# Designing a nanobody against a MurR/RpiR family transcriptional regulator

The target, a DNA-binding MurR/RpiR family transcriptional regulator, possibly one domain of it: MLPFSSPQTSPSIRDLKQLIAERRIDFPALPEKAMRLLLSQPEIIAFGTLQSVARSCGVSGTTIMRLASRSGYSSFKEMKGAFRQYLISVARMNQ

The starting nanobody, numbered sequentially along its chain: QVQLQESGGGLVQAGGSLRLSCAASGNTSGLLYMGWYRQAPGKEREFVAAINIRGRTTYADSVKGRFTISRDNAKNTVYLQMNSLKPEDTAVYYCASLENEYWGQGTQVTVSS

The two are predicted to dock like this:
């Protein structure tokens, strides 16, 4: 009940990991490769740009944008934001 | 509220080493994740390495095995040890904080062949 305070309408990274583990979301080979790297090393996208993430993942920027769309994000910026929030929350909880 | 100051850049021959420092000052209680980026002339900024307050590290593939990020929480300082430097490592290196997207002014690293 927070429609005007930036409500979360896309999956969190925690939710996305669970959907992937349950095979509720599936990816073609290249987006899957990129997603595996980003989930294991979320700092790459949290600190990155579209081009730097694509380079680190060994795929095109178009593949990264396709990954974001298939993951339920409306943009690369939204996906990057979800990863940033995930990293901050993990660091805070483990303190 | 937080200021980040990089130091330790310079001119070095290929195969050499440099150690960069990033000193944080001000209200440093929110510095849960720190990282390094670099930008070569005419290229986009790229991720180099990051470290969280507990010491978890992540590296770009291009620097794995050559660069080591570390932090001294007592001094609020993050370091980047750069070994086996190559001409393609030439760039301005920036320290950054994940929480506030603050950037330092950068330190130039130039690797000559």
């Amino acid at each position: 009940m927070l429609p005007f305070s930036s409500p979360q309408t896309s999956p969190s990274i925690r939710d996305l990991k669970q959907l992937i583990a349950e095979r509720r979301i599936d990816f073609p080979a290249l987006p899957e490769k990129a997603m595996r790297l980003l989930l294991s090393q979320p700092e790459i996208i949290a600190f990155g740009t579209l081009q730097s993430v694509a380079r680190s993942c060994g795929v095109s920027g178009t593949t990264i944008m396709r990954l974001a769309s298939r993951s339920g994000y409306s943009s690369f910026k939204e996906m990057k934001g979800a990863f940033r929030q995930y990293l901050i929350s993990v660091a805070r909880m483990n303190q | 509220q937080v200021q980040l100051q990089e130091s330790g850049g310079g001119l070095v021959q290929a195969g050499g080493s440099l150690r960069l420092s990033c000193a944080a000052s001000g209200n440093t209680s929110g510095l849960l994740y720190m990282g390094w980026y670099r930008q070569a002339p005419g290229k986009e900024r790229e991720f180099v390495a990051a470290i969280n307050i507990r010491g978890r590290t992540t590296y770009a593939d291009s620097v794995k095995g050559r660069f080591t990020i570390s932090r001294d929480n007592a001094k609020n300082t993050v370091y980047l040890q750069m070994n086996s430097l190559k001409p393609e490592d030439t760039a301005v290196y920036y320290c950054a904080s994940l929480e506030n997207e603050y950037w330092g002014q950068g330190t130039q690293v130039t690797v000559s062949s």

Every structure and binding outcome here is computed, with nothing measured in the laboratory.

## 1. L98Y

The predicted consequence of L98Y is much weaker binding. In the parent, CDR3 Leu98 nestles among the target's Phe47, Arg84, Leu87 and Ile88, and its backbone hydrogen-bonds to Arg84. With tyrosine there, the nanobody cannot be placed reliably. The long, polar-tipped ring probably overfills a largely hydrophobic site.

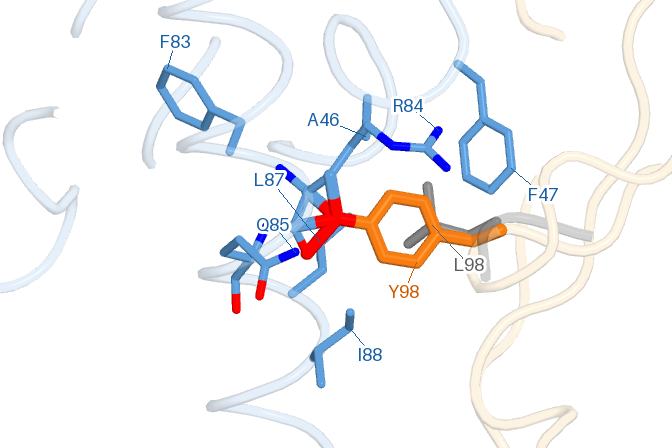
L98Y (old side chain gray, new orange) among target residues in blue, including Phe47, Arg84, Leu87 and Ile88. Here and below, any dashes link polar atoms that lie close in one sampled model; the text counts only contacts that most of the models share.

## 2. L32F and L98E

Benchmarked against the parent, the L32F/L98E variant ranks far lower for predicted binding. CDR1 Leu32 normally rests on the target's Ala91 and Arg92, but this variant has no convincing docking. A carboxylate in Leu98's greasy site is the natural suspect, though the two swaps cannot be separated.

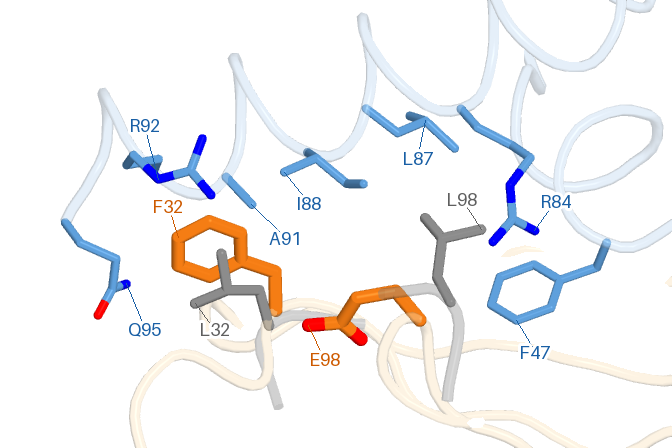
L32F and L98E laid onto the parent's pose, near target Phe47, Leu87, Ala91 and Arg92.

## 3. I53T

When I53T is applied, predicted binding stays about the same. CDR2 Ile53 only grazes the target's Gln95, and threonine makes no lasting contact, so there seems little to lose. Elsewhere, nanobody Arg45 gains a hydrogen bond to the backbone of target Gly48, to no evident benefit. The parent stays.

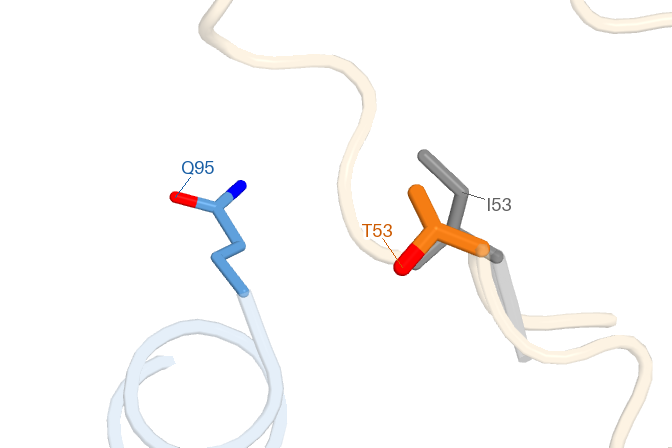
I53T beside target Gln95.

## 4. T58V

T58V preserves predicted binding and is not kept. In CDR2, valine leans on the target's Glu43 just as the similarly shaped threonine does, suggesting the hydroxyl is dispensable. Nanobody Tyr37 and Arg54 pick up contacts with target Gly48 and Gln95 respectively, while nanobody Glu99 leaves target Ile88.

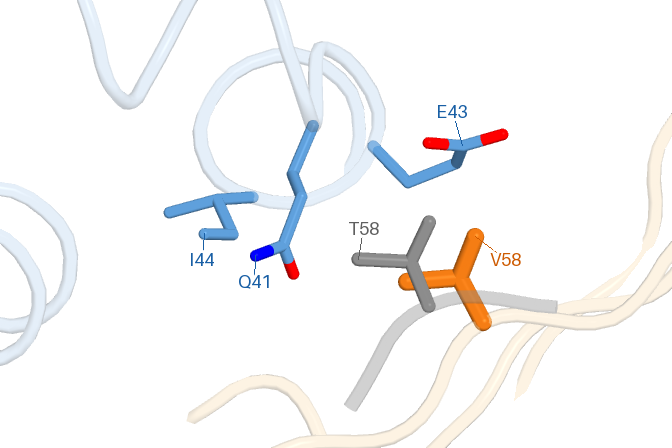
T58V with target Gln41, Glu43 and Ile44.

## 5. T58K

Against the parent, T58K ranks lower for predicted binding. A lysine beside the target's Glu43 looks like a salt bridge in waiting, yet the small threonine's packing gives way to an uncertain binding mode. The long, charged chain may simply not fit.

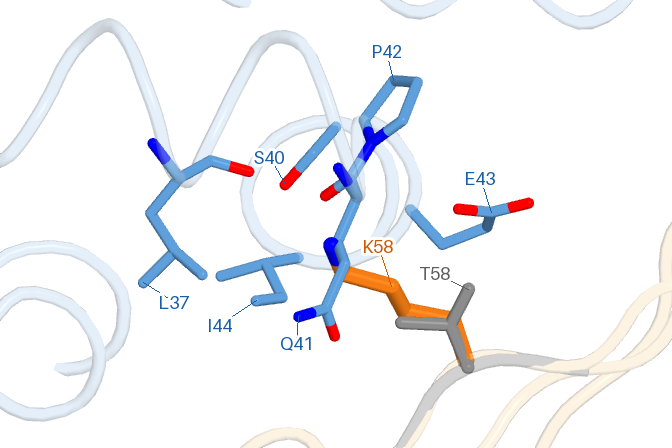
T58K laid onto the parent's pose, near target Gln41, Pro42, Glu43 and Ile44.

## 6. R56L

With R56L, binding should persist roughly unchanged. CDR2 Arg56 forms a salt bridge with the target's Glu43, whereas leucine has no consistent partner. The ion pair apparently contributes little, as is common where water competes for the charges. The parent keeps its arginine.

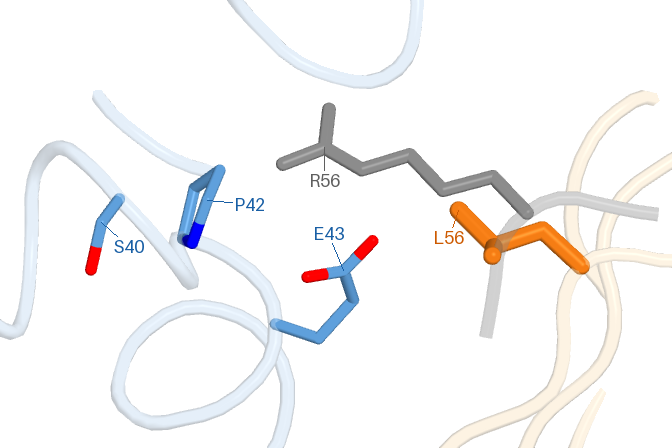
R56L with target Ser40, Pro42 and Glu43.

## 7. Y33H and L98I

Together, Y33H and L98I sharply weaken predicted binding. CDR1 Tyr33 lies against the target's Phe47 and Leu87 and hydrogen-bonds to Glu43, while the variant finds no dependable pose. Histidine offers a smaller, more polar ring, and isoleucine branches closer to the backbone than Leu98. Either could spoil the fit.

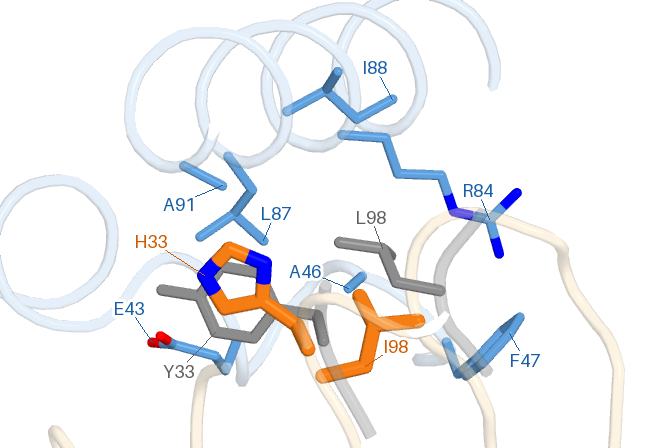
Y33H and L98I with target Glu43, Phe47, Arg84, Leu87 and Ile88.

## 8. Y33S and E101D

The Y33S/E101D variant falls far below the parent in predicted binding. Serine removes the ring covering the target's Phe47 and Leu87, and aspartate shortens CDR3 Glu101, which forms a salt bridge with target Arg84. The complex is no longer well defined, and this pair alone cannot tell us which swap is responsible.

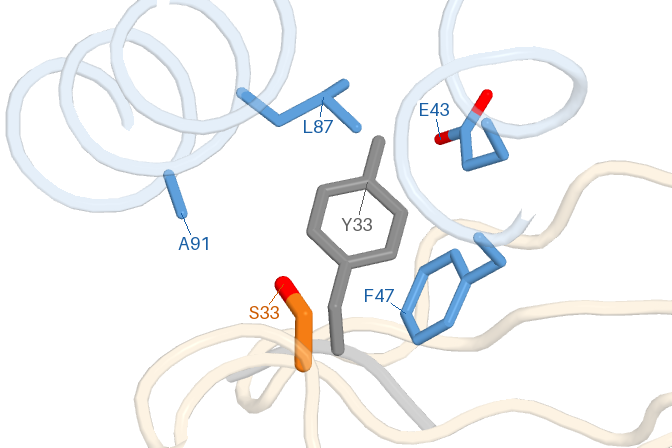
Y33S with target Glu43, Phe47, Leu87 and Ala91.

## 9. Y33K

When Y33K is applied, binding is expected to weaken greatly. Lysine could in principle pair with the target's Glu43, but no credible pose emerges. A flexible, charged chain is presumably a poor substitute for a flat ring against target Phe47 and Leu87.

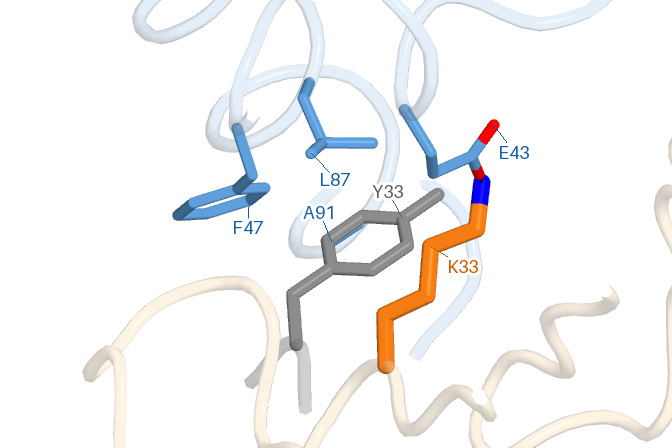
Y33K with target Glu43, Phe47, Leu87 and Ala91.

## 10. L32I and R54A

L32I with R54A leaves predicted binding about where it was, and neither is kept. Ile32 maintains leucine's packing on the target's Ala91 and Arg92. In CDR2, Ala54 gives up both arginine's packing on target Asn94 and its hydrogen bond to that residue's backbone. Those contacts look expendable, unless the isoleucine compensates.

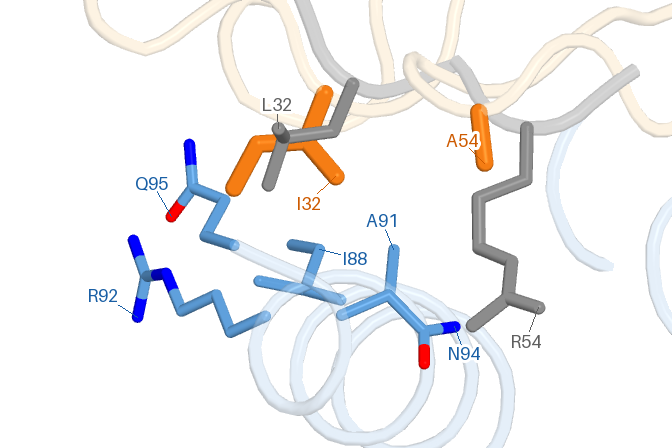
L32I and R54A with target Ala91, Arg92, Asn94 and Gln95.

## 11. Y33S

On its own, Y33S ranks far below the parent for predicted binding. Without tyrosine's contacts to the target's Glu43, Phe47 and Leu87, the docking is again uncertain. Serine has a hydroxyl but none of the reach or hydrophobic surface, and this swap is enough to account for variant 8.

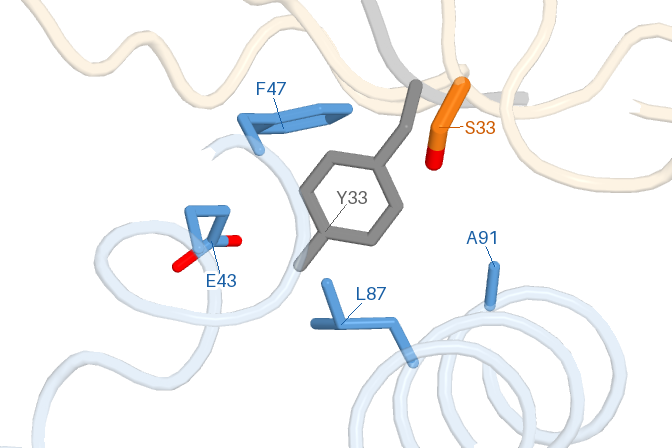
Y33S beside target Glu43, Phe47, Leu87 and Ala91.

## 12. T58S

With T58S, binding should hold about steady, so the parent stays. Serine still touches the target's Glu43, and it appears that small size matters more here than polarity. Nanobody Glu44 gains a hydrogen bond to the backbone of target Ser52, while nanobody Arg54 lets go of target Asn94.

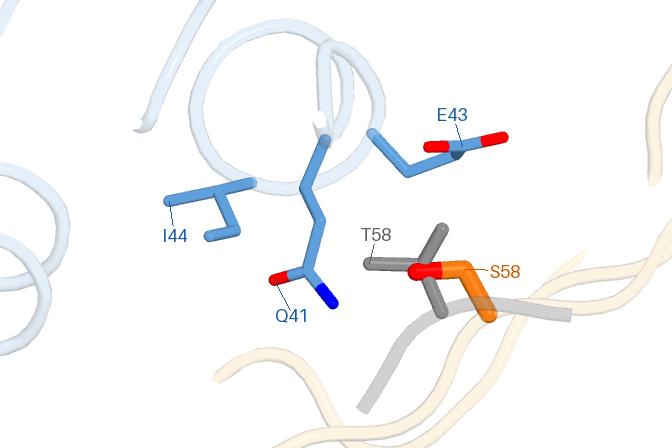
T58S with target Gln41, Glu43 and Ile44.

## 13. Y33S and S97G

The predicted consequence of Y33S with S97G is weaker binding. CDR3 Ser97 has no regular contact with the target, and the variant, lacking the Tyr33 ring, has no trustworthy pose. The drop is milder than for Y33S alone. Glycine may soften it, but the contacts offer no explanation.

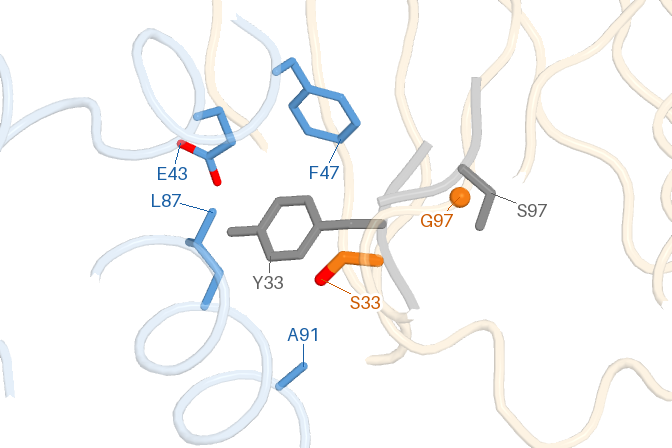
Y33S and S97G, with target Glu43, Phe47, Leu87 and Ala91.

## 14. Y33W

Benchmarked against the parent, Y33W ranks higher for predicted binding. Tryptophan loses tyrosine's hydrogen bond to the target's Glu43 but packs against Glu43, Phe47 and Leu87, and nanobody Thr58 now reaches target Phe47 too. Taken with the histidine, serine and lysine variants, this suggests that broad aromatic surface matters more than the hydrogen bond. This variant becomes the parent.

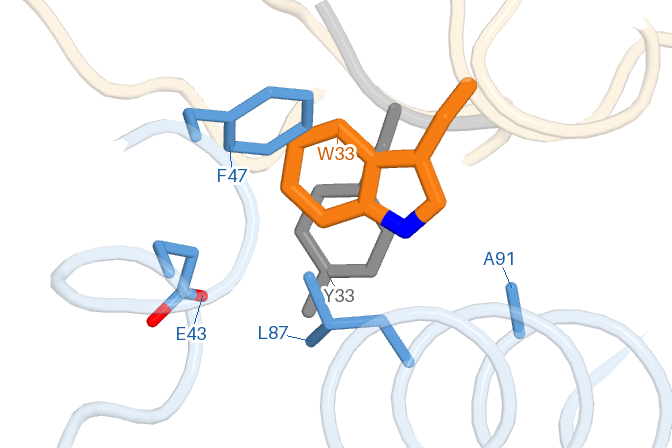
Y33W with target Glu43, Phe47, Leu87 and Ala91.

## 15. R54L

When R54L is applied to this parent, binding should weaken. Leucine still touches the target's Asn94 but cannot hydrogen-bond to its backbone, and nanobody Ile53 settles against target Gln95. The missing bond is an incomplete explanation, since variants 10 and 12 lose it without penalty. Perhaps a bulky hydrophobe sits badly against this polar helix end.

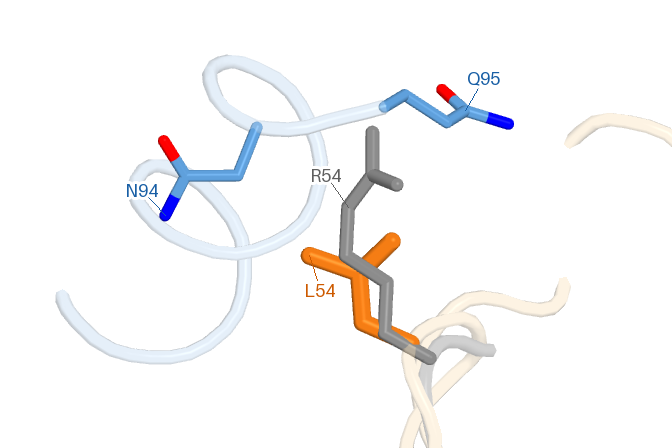
R54L with target Asn94 and Gln95.

## 16. R54N

R54N strengthens predicted binding and is carried forward. Asparagine retains the packing on the target's Asn94 but hydrogen-bonds to the backbone of Ala91, where arginine used that of Asn94. Nanobody Trp33 also gains a hydrogen bond to the backbone of target Leu87, and Ile53 packs on target Gln95. The short amide may let both CDR loops seat better along the helix.

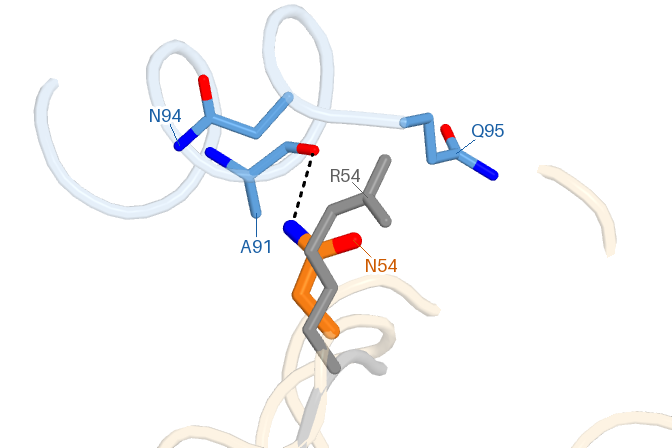
R54N with target Ala91, Asn94 and Gln95.

## 17. L32Y and R56K

Against the parent, the L32Y/R56K variant ranks higher for predicted binding, and both swaps are kept. Tyr32 preserves leucine's contacts with the target's Ala91 and Arg92, extends to Ile88, and adds a hydrogen bond to Arg92. Lys56 maintains the salt bridge to target Glu43, with less packing than arginine. The new contacts are tyrosine's, but neither swap is tested alone, so the credit belongs to the pair.

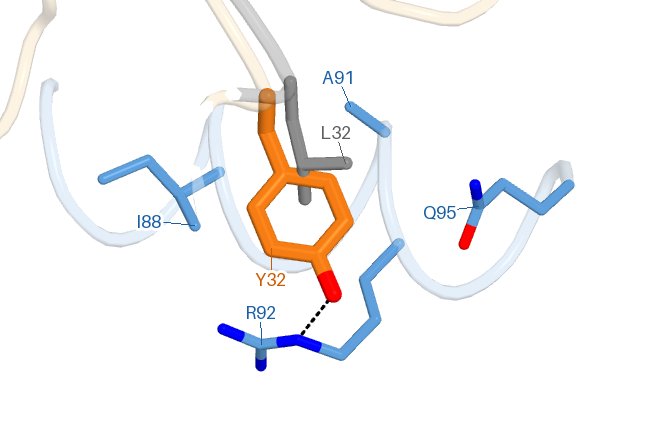
L32Y with target Ile88, Ala91, Arg92 and Gln95.

## 18. E101D

With E101D, binding should remain much the same. In this parent, Glu101 only brushes the target's Arg84, and aspartate does likewise. The starting design's salt bridge is already gone, so shortening the acid probably costs little. The swap is not kept.

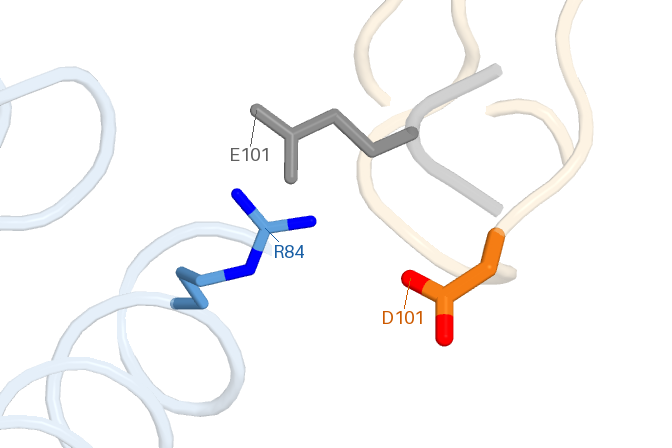
E101D beside target Arg84.

## The resulting design

The best design is variant 17, carrying L32Y, Y33W, R54N and R56K. It ranks far above the start for predicted binding, with a confidently modelled interface.

Its sequence: QVQLQESGGGLVQAGGSLRLSCAASGNTSGLYWMGWYRQAPGKEREFVAAININGKTTYADSVKGRFTISRDNAKNTVYLQMNSLKPEDTAVYYCASLENEYWGQGTQVTVSS

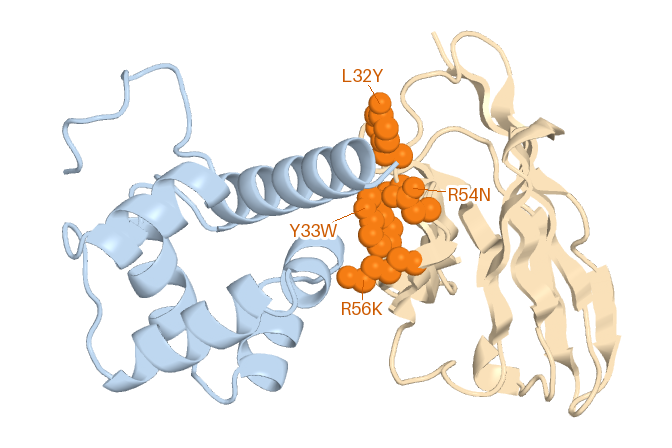
The final complex, with the target pale blue, the nanobody pale orange and the changed side chains as orange spheres.

## What this target wants

The predictions favor hydrophobic cover over the target's helical patch of Phe47, Leu87 and Ile88. Nanobody positions 33 and 98 appear to carry it, with the nanobody's own Phe47, Ala50 and Thr58 also meeting target Phe47. Position 33 does best with a large aromatic, tryptophan above tyrosine. Leucine remains the choice at 98, although only tyrosine is tested against it in isolation.

Farther along the target's helix, they favor a short amide at nanobody 54, hydrogen-bonding to the Ala91 backbone, and tyrosine at 32 against Ile88, Ala91 and Arg92, the latter in company with Lys56. Position 58 should stay small, while 53, 56 and 101 tolerate the swaps tried.

They disfavor small or charged residues at 33, a bulky ring at 98, leucine at 54 and lysine at 58. Above all, they argue against trading close packing for a possible salt bridge to the target's Glu43.